Side-chain swaps in a minibinder against an arrestin-like protein

The starting design was a helical minibinder of 89 residues that found no well-defined position on its target, an arrestin-like N-terminal domain-containing protein from Gammaproteobacteria. All structures and binding outcomes here were computed rather than measured.

Target sequence: MAVIYTLTKSPLVKSGGQLYWDIDSPSEQQPLKIVNGRIVLRGWLVAEGEADSHVAVKIDHMTYSFPFNTKRPDVISAILKQPPEKHQKLRCGFDISIPFSTKIIIGLESDGVITWLEGLFFSPA

Starting binder: NQQEREEEELAKKLLVLYLELNPSNLETLLNAYDRAVAAAGGDAAAVDPRAFRARFLRRQYREDPEFRRAARREFGGHRNFRRVLLPDQ

The two are predicted to dock like this:
């Protein structure tokens, strides 16, 4: 039988001001079924600054780096209150496949520095 | 249960406060989680993250004077403060 998990999110920093984010999937509202030992991490992150940035993911003491790969005009409109067309931050979303672990830490990597933003902790339902 | 959600939201804010106090506190948190898993025989599924967070915060409140002082200052008037940090004294 496949194990069903529930997620507990724990923010590691205050959001707001110059840094906003959200993890759209996995969700605390719906149980998660793990397929082939992997999960999809989907969300968005908007930070002040012009430097190239990446989504950092910490799993079992290993740190991985992923590009922002998704356009999120809805975030530009709703969070920044600006026109999304040709916006410099339009590609602020991520949709990545990662190995499952019961402890996953999400962060922002910019200029070689990682700010850890949120811990995702899973327990069996 | 609205009460449980309110207590959990305070616990999240307290954890952020704890982590803001000292750069090493994230490592302390993650090491404590790994020790909880080890105490459960390596079975991370036996560790309830909400219960772990609550126990961790209570321990830091008892043992870290800087955290205790900051928590009292920022959240000492919160209606759930004692329930989260000082249950059943």
């Amino acid at each position: 039988m496949a194990v069903i998990y529930t997620l507990t999110k724990s923010p590691l920093v205050k959001s707001g001001g110059q840094l906003y984010w959200d993890i759209d999937s996995p969700s605390e509202q719906q149980p998660l079924k793990i397929v082939n030992g992997r999960i999809v991490l989907r969300g968005w992150l908007v930070a002040e600054g012009e430097a190239d940035s990446h989504v950092a993911v910490k799993i079992d003491h290993m740190t991985y780096s992923f590009p922002f790969n998704t356009k999120r005009p809805d975030v530009i409109s709703a969070i920044l209150k600006q026109p999304p067309e040709k916006h410099q931050k339009l590609r602020c979303g991520f949709d990545i496949s990662i190995p499952f672990s019961t402890k996953i830490i999400i962060g922002l990597e910019s200029d070689g520095v990682i700010t850890w933003l949120e811990g995702l902790f899973f327990s069996p339902a | 249960n609205q009460q449980e959600r309110e207590e959990e939201e305070l616990a999240k804010k307290l954890l952020v406060l704890y982590l803001e106090l000292n750069p090493s506190n994230l490592e302390t948190l993650l090491n404590a989680y790994d020790r909880a898993v080890a105490a459960a025989g390596g079975d991370a599924a036996a560790v309830d993250p909400r219960a772990f967070r609550a126990r961790f915060l209570r321990r830091q409140y008892r043992e870290d004077p800087e955290f205790r002082r900051a928590a009292r200052r920022e959240f000492g008037g919160h209606r759930n403060f004692r329930r989260v940090l000082l249950p059943d004294q």

The first variant combined Ala45Gly, in a binder loop, with Ala54Arg, in helix 3. Neither alanine had contacts that could be assigned. Predicted binding went up against the start, and the pair became part of the working design. Gly45 grazed target Pro124, while Arg54 made no lasting contact. Glycine may have let the loop bend more easily, but the two effects could not be separated.

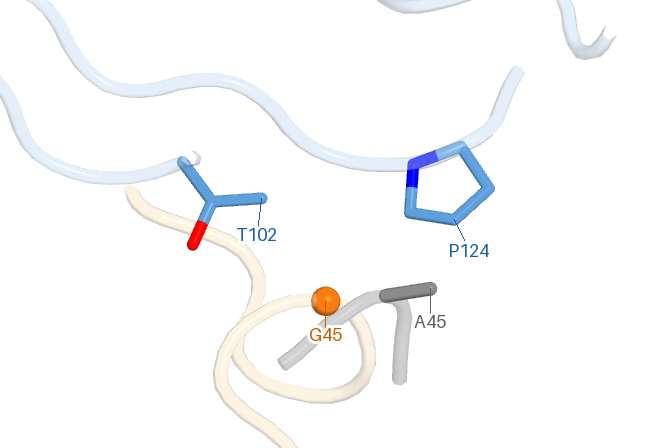
Ala45Gly near target Thr102 and Pro124, with the old side chain in gray, the new residue in orange and the target residues in blue. The close-ups each come from a single predicted structure, whose polar contacts are dashed; the text counts only contacts that most of the models share.

Arg50His replaced a helix 3 arginine that lay against target Thr8. So edited, the binder was expected to bind far less strongly, and Arg50 stayed. The complex no longer had a reliable arrangement, perhaps because histidine lacks the reach and dependable positive charge of arginine.

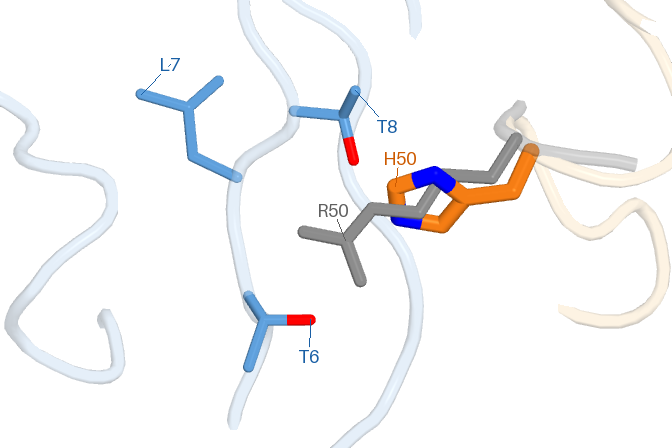
Arg50His beside target Thr6, Leu7 and Thr8.

Ala44Leu enlarged a loop residue that rested on target Thr102. The model indicated improved binding, and the swap was carried forward. Leu44 spanned target Thr102 and Pro124, probably burying more nonpolar surface than a methyl group could. Elsewhere, binder Leu30 gained packing on target Ile105, and binder Glu27 and Asp34 both hydrogen-bonded to target His61.

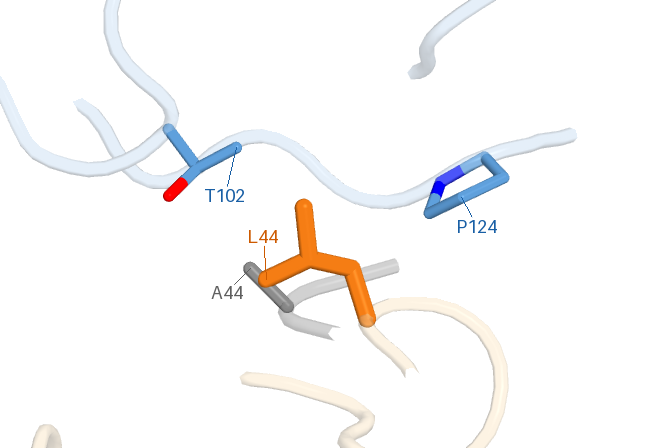
Ala44Leu near target Thr102 and Pro124, with the old binder laid onto the new pose.

Leu15Arg in helix 1 came with Glu27Ile in helix 2. Leu15 had brushed target Ser10, while Glu27 had formed a salt bridge with target Lys58 and a hydrogen bond to His61. The variant was predicted to be much less able to bind and was dropped. It could not be placed with confidence. The added charge at 15, the lost carboxylate at 27 or both may have been responsible.

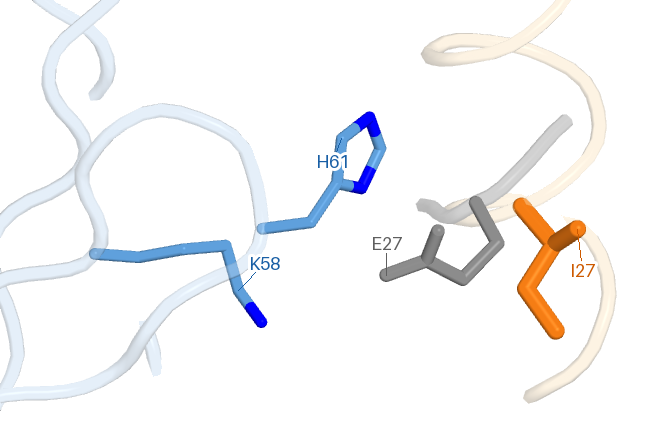
Glu27Ile near target Lys58 and His61, with the variant laid onto the earlier design's pose.

Leu30Ile and Arg53Met altered a helix 2 leucine that sat on target Lys103 and Ile105, and a helix 3 arginine that hydrogen-bonded to target Ser10. In the model, the pair left the binder far worse at binding, and neither was kept. Ile30 only skimmed target Lys58, His61 and Lys103, and Met53 hardly reached Ser10. Binder Leu44 also left target Pro124, although contacts formed with target Lys9 and Ser123. Isoleucine branches closer to the backbone and methionine cannot replace arginine as a hydrogen-bond donor, so either could have spoiled the fit.

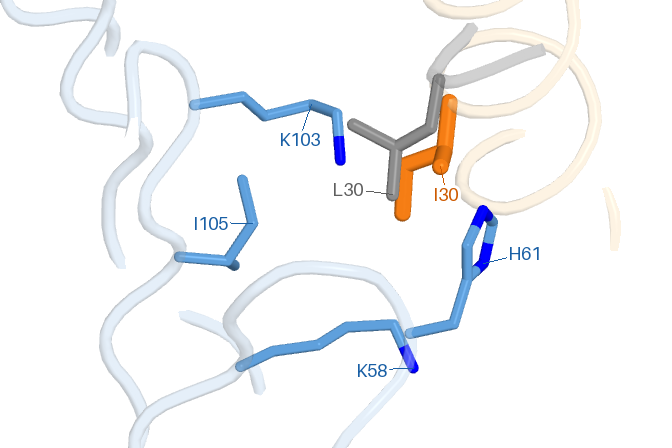
Leu30Ile among target Lys58, His61, Lys103 and Ile105.

Val16Tyr changed a helix 1 valine nestled against target Pro11, Leu12 and Val13. The predicted outcome was a large loss of affinity, so valine remained. No dependable binding position emerged, suggesting that the ring was too big to sit against this target loop.

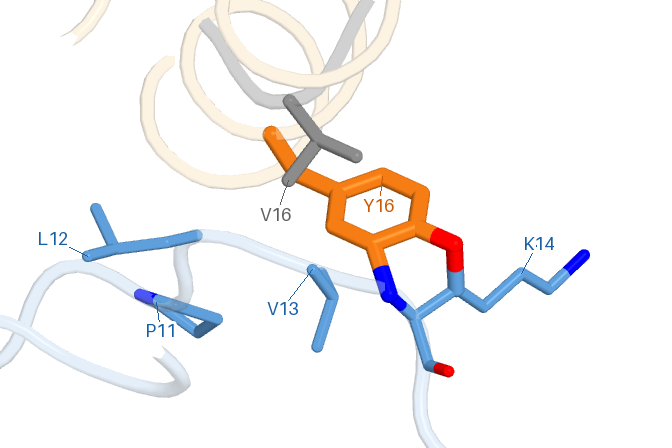
Val16Tyr beside target Pro11, Leu12, Val13 and Lys14.

Asn31Asp in helix 2 was paired with the reversion Leu44Ala. Asn31 had lightly touched target His61, and Leu44 had covered target Thr102 and Pro124. Computed binding went down against the working design, which was retained. Asp31 had no steady partner, and Ala44 reached only Thr102. Both hydrogen bonds to His61 disappeared, although binder Tyr33 gained one to Thr102. This agreed with the earlier benefit of leucine at 44, but the new charge at 31 may also have contributed.

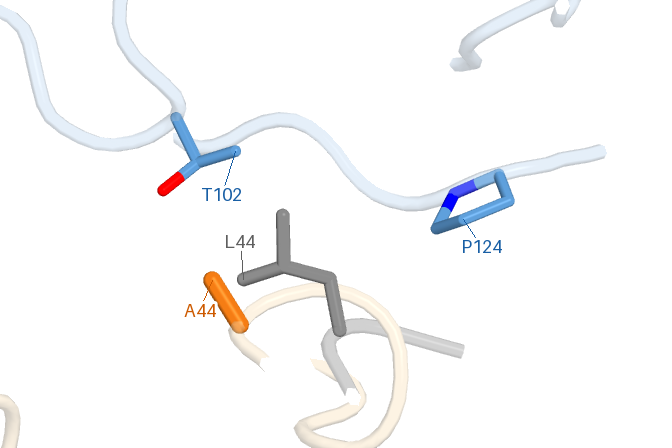
Leu44Ala near target Thr102 and Pro124.

Glu27Trp replaced the glutamate that paired with target Lys58 and His61. With this swap, the binder was expected to hold the target much less strongly, and it was set aside. Its placement became uncertain, as in the variant carrying isoleucine there. A hydrophobic side chain probably suited these polar neighbors poorly.

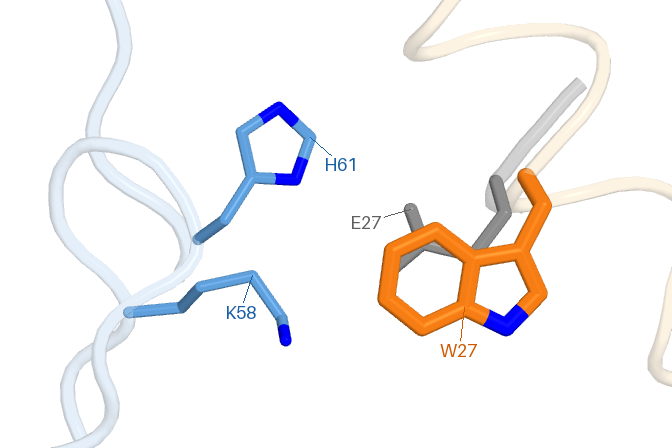
Glu27Trp near target Lys58 and His61, with the variant overlaid on the earlier design's pose.

Leu30Gln and Tyr33Ala changed two helix 2 residues that leaned on target Lys103, with Leu30 also meeting target Ile105 and Tyr33 meeting target Phe121. The model reported severely impaired binding, and both swaps were discarded. No convincing complex formed. One swap added polarity and the other removed a ring, which likely stripped away nonpolar packing, though their shares were unknown.

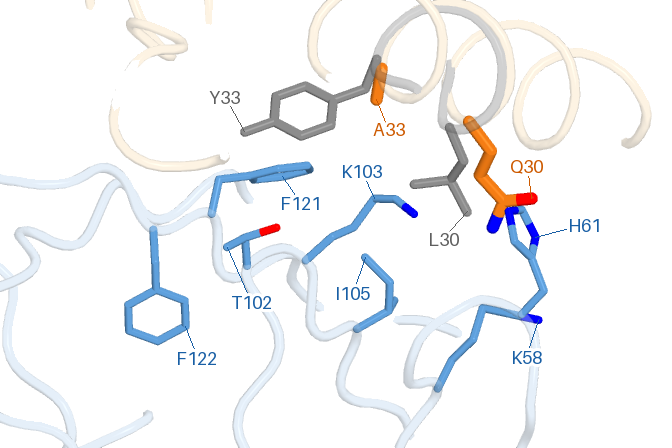
Leu30Gln and Tyr33Ala laid onto the earlier design's pose, near target residues including Lys103, Ile105 and Phe121.

Leu19Phe put a ring on helix 1 where leucine had contacted target Leu12. The variant was predicted to be about as able to bind as before, and Leu19 stayed. Phe19 reached target Leu12, Val13 and Trp116, and packing appeared elsewhere on target Ile105 and Ser123, while binder Lys12 left target Pro11. There seemed to be room for a larger hydrophobic residue, but the wider contact brought no clear benefit.

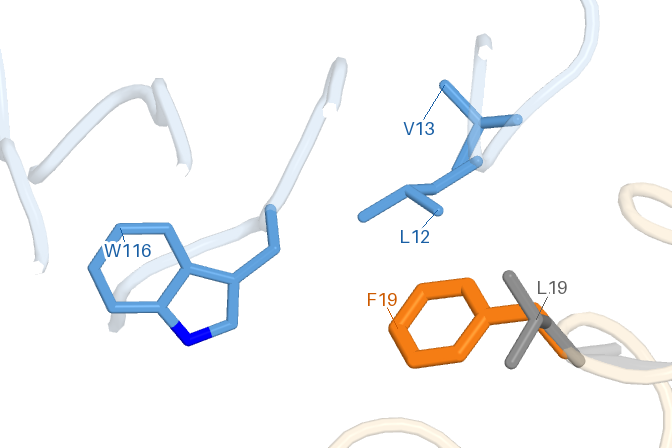
Leu19Phe among target Leu12, Val13 and Trp116.

Glu20Leu replaced a helix 1 glutamate that only just reached target Lys14. In the model, this appeared to make the binder much worse at binding, and it was not adopted. The binder lost its defined position. So slight a contact did not explain the drop, although longer-range attraction to the lysine may have mattered.

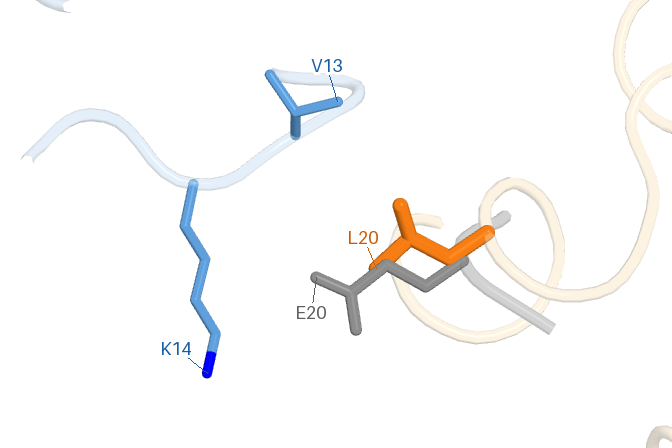
Glu20Leu near target Val13 and Lys14.

Leu29Phe changed a helix 2 leucine with no consistent target contact. The prediction was a large gain of affinity, and Phe29 joined the working design. Its ring lay against target Phe121, probably supplying aromatic packing across a gap that leucine could not fill. Binder Arg50 also gained a salt bridge with target Glu28, while the hydrogen bonds to target His61 and the packing of binder Leu30 on target Lys103 were lost.

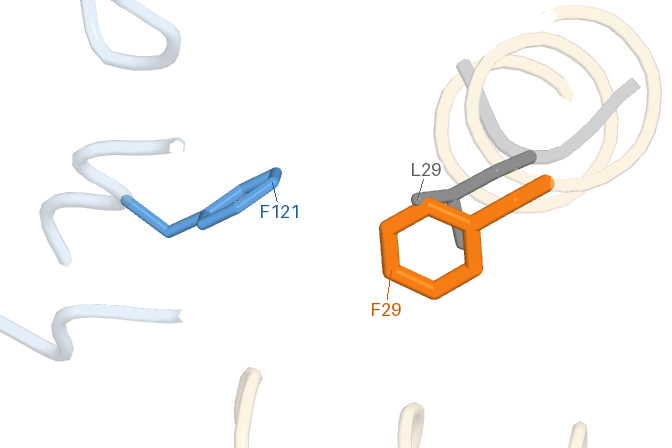
Leu29Phe beside target Phe121.

Lys12Ile replaced a helix 1 lysine that lay along target Pro11. Modelled binding fell relative to the working design, so lysine was kept. Ile12 still met Pro11, but binder Val16 lost that proline, binder Leu26 lost target Leu12, and the salt bridge to target Glu28 opened. Contacts with target Lys58, His61 and Lys103 returned, suggesting that the branched side chain had nudged the binder toward its earlier seating.

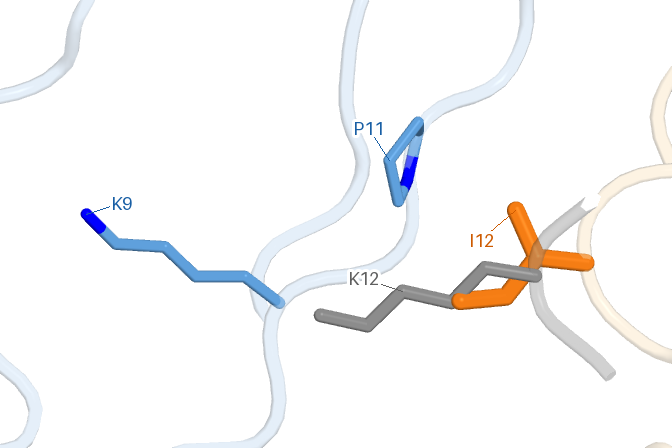
Lys12Ile near target Lys9 and Pro11.

Tyr33Phe was combined with Asp43Ser. Tyr33 had rested on target Lys103 and Phe121, and Asp43, in the binder loop, had no regular partner. Edited this way, the binder was expected to bind less strongly, and the pair was left out. Phe33 kept both contacts, Ser43 made none that lasted, and binder Arg50 lost its salt bridge. The tyrosine hydroxyl may have helped, but the contacts did not settle the cause.

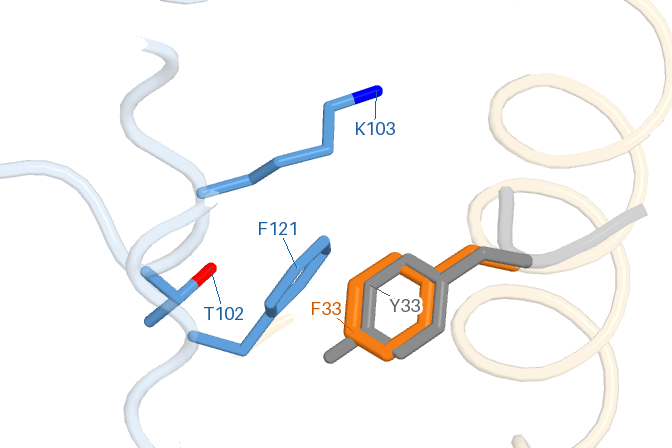
Tyr33Phe among target Thr102, Lys103 and Phe121.

Asp43Glu lengthened that same unengaged loop residue while preserving its charge. The model showed essentially unaltered binding, and Asp43 remained. Glu43 also stayed clear of the target. The bridge from binder Arg50 to target Glu28 vanished again, this time without evident cost, which argued against blaming it alone for the preceding losses.

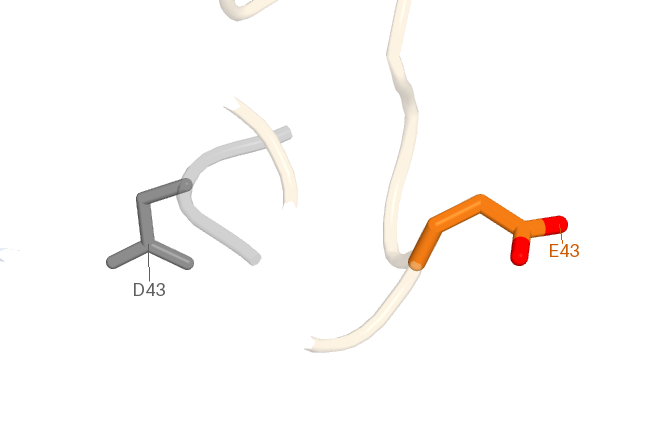
Asp43Glu with the old binder laid onto the new pose and no target residue close enough to draw.

Arg50Tyr replaced the arginine that touched target Thr8 and paired with Glu28. The variant was predicted to be far less able to bind and was rejected. Tyr50 still lay on Thr8 but could not form the salt bridge. Since that bridge had seemed dispensable, and histidine had fared badly before it appeared, arginine's length, flexibility or overall charge probably mattered beyond any single pairing.

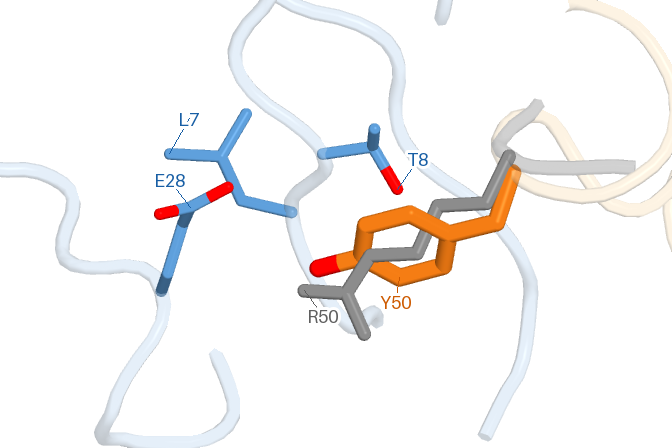
Arg50Tyr near target Leu7, Thr8 and Glu28.

Val16Arg changed the valine that by now contacted the whole target stretch from Pro11 to Lys14. In the model, the binder became far worse at binding, and valine was again retained. As with tyrosine, no trustworthy placement remained, pointing to a snug site suited to a small nonpolar side chain.

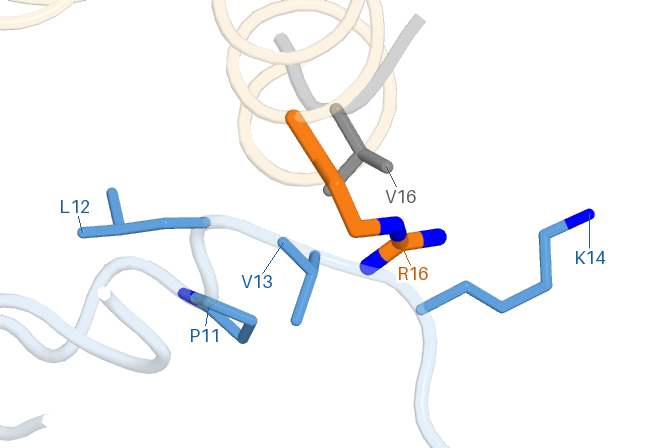
Val16Arg beside target Pro11, Leu12, Val13 and Lys14.

Asp34Glu in helix 2 came with Arg53Ser. Asp34 had formed a salt bridge with target Lys103, and Arg53 had hydrogen-bonded to target Ser10 and the Lys9 backbone. The predicted result was a steep loss of affinity, and neither swap was taken up. The binder had no settled position. Serine was probably too short to keep those bonds, and glutamate may have misplaced the charge, but neither was tested alone.

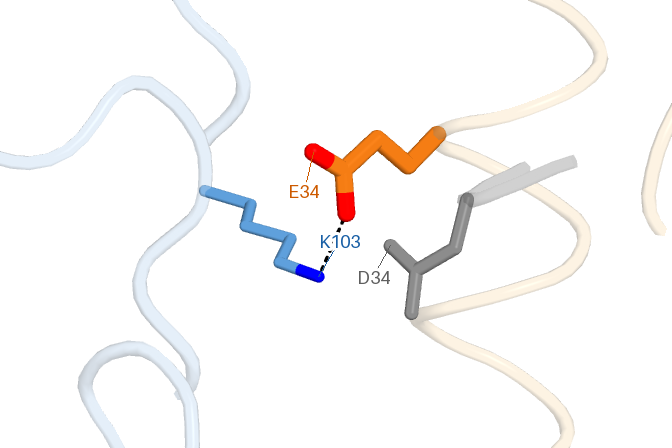
Asp34Glu beside target Lys103.

The best design overall carried Ala44Leu, Ala45Gly, Ala54Arg and Leu29Phe. It ranked far above the start in predicted binding and had a confidently modelled interface.

Final binder: NQQEREEEELAKKLLVLYLELNPSNLETFLNAYDRAVAAAGGDLGAVDPRAFRRRFLRRQYREDPEFRRAARREFGGHRNFRRVLLPDQ

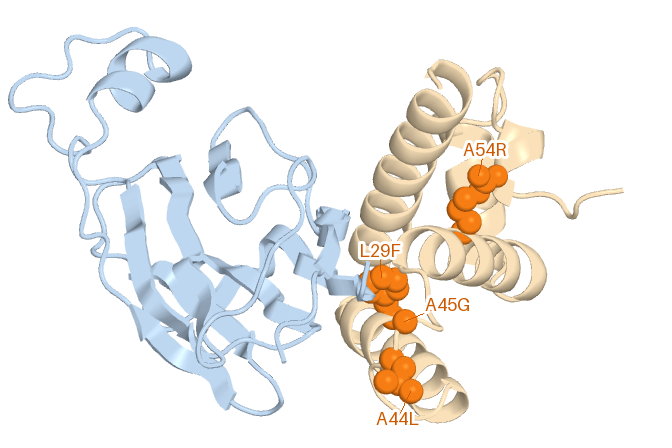
The whole final complex, with the target in pale blue, the binder in pale orange and the side chains that differ from the start as orange spheres.

Taken together, the predictions favored a binder that covered two largely nonpolar target patches. Around target Pro11, Leu12, Val13 and Trp116, they preferred a compact valine at binder position 16 and lysine over isoleucine at 12, and accepted leucine or phenylalanine at 19, with binder Leu26 alongside. At target Phe121, they favored aromatic rings at binder positions 29 and 33, with the clearest evidence for Phe29. Leucine was preferred to alanine at loop position 44, although it was not among the main final contacts.

The favored polar contacts came from binder Arg50 near target Thr8 and Glu28, binder Arg53 at target Lys9 and Ser10, and binder Asp34 at target Lys103, though Arg53 and Asp34 were only changed in paired swaps. The predictions argued against bulky side chains at binder position 16, rings in place of Arg50, and hydrophobic replacements for Glu20 or Glu27, even though those glutamates lay outside the core of the final interface.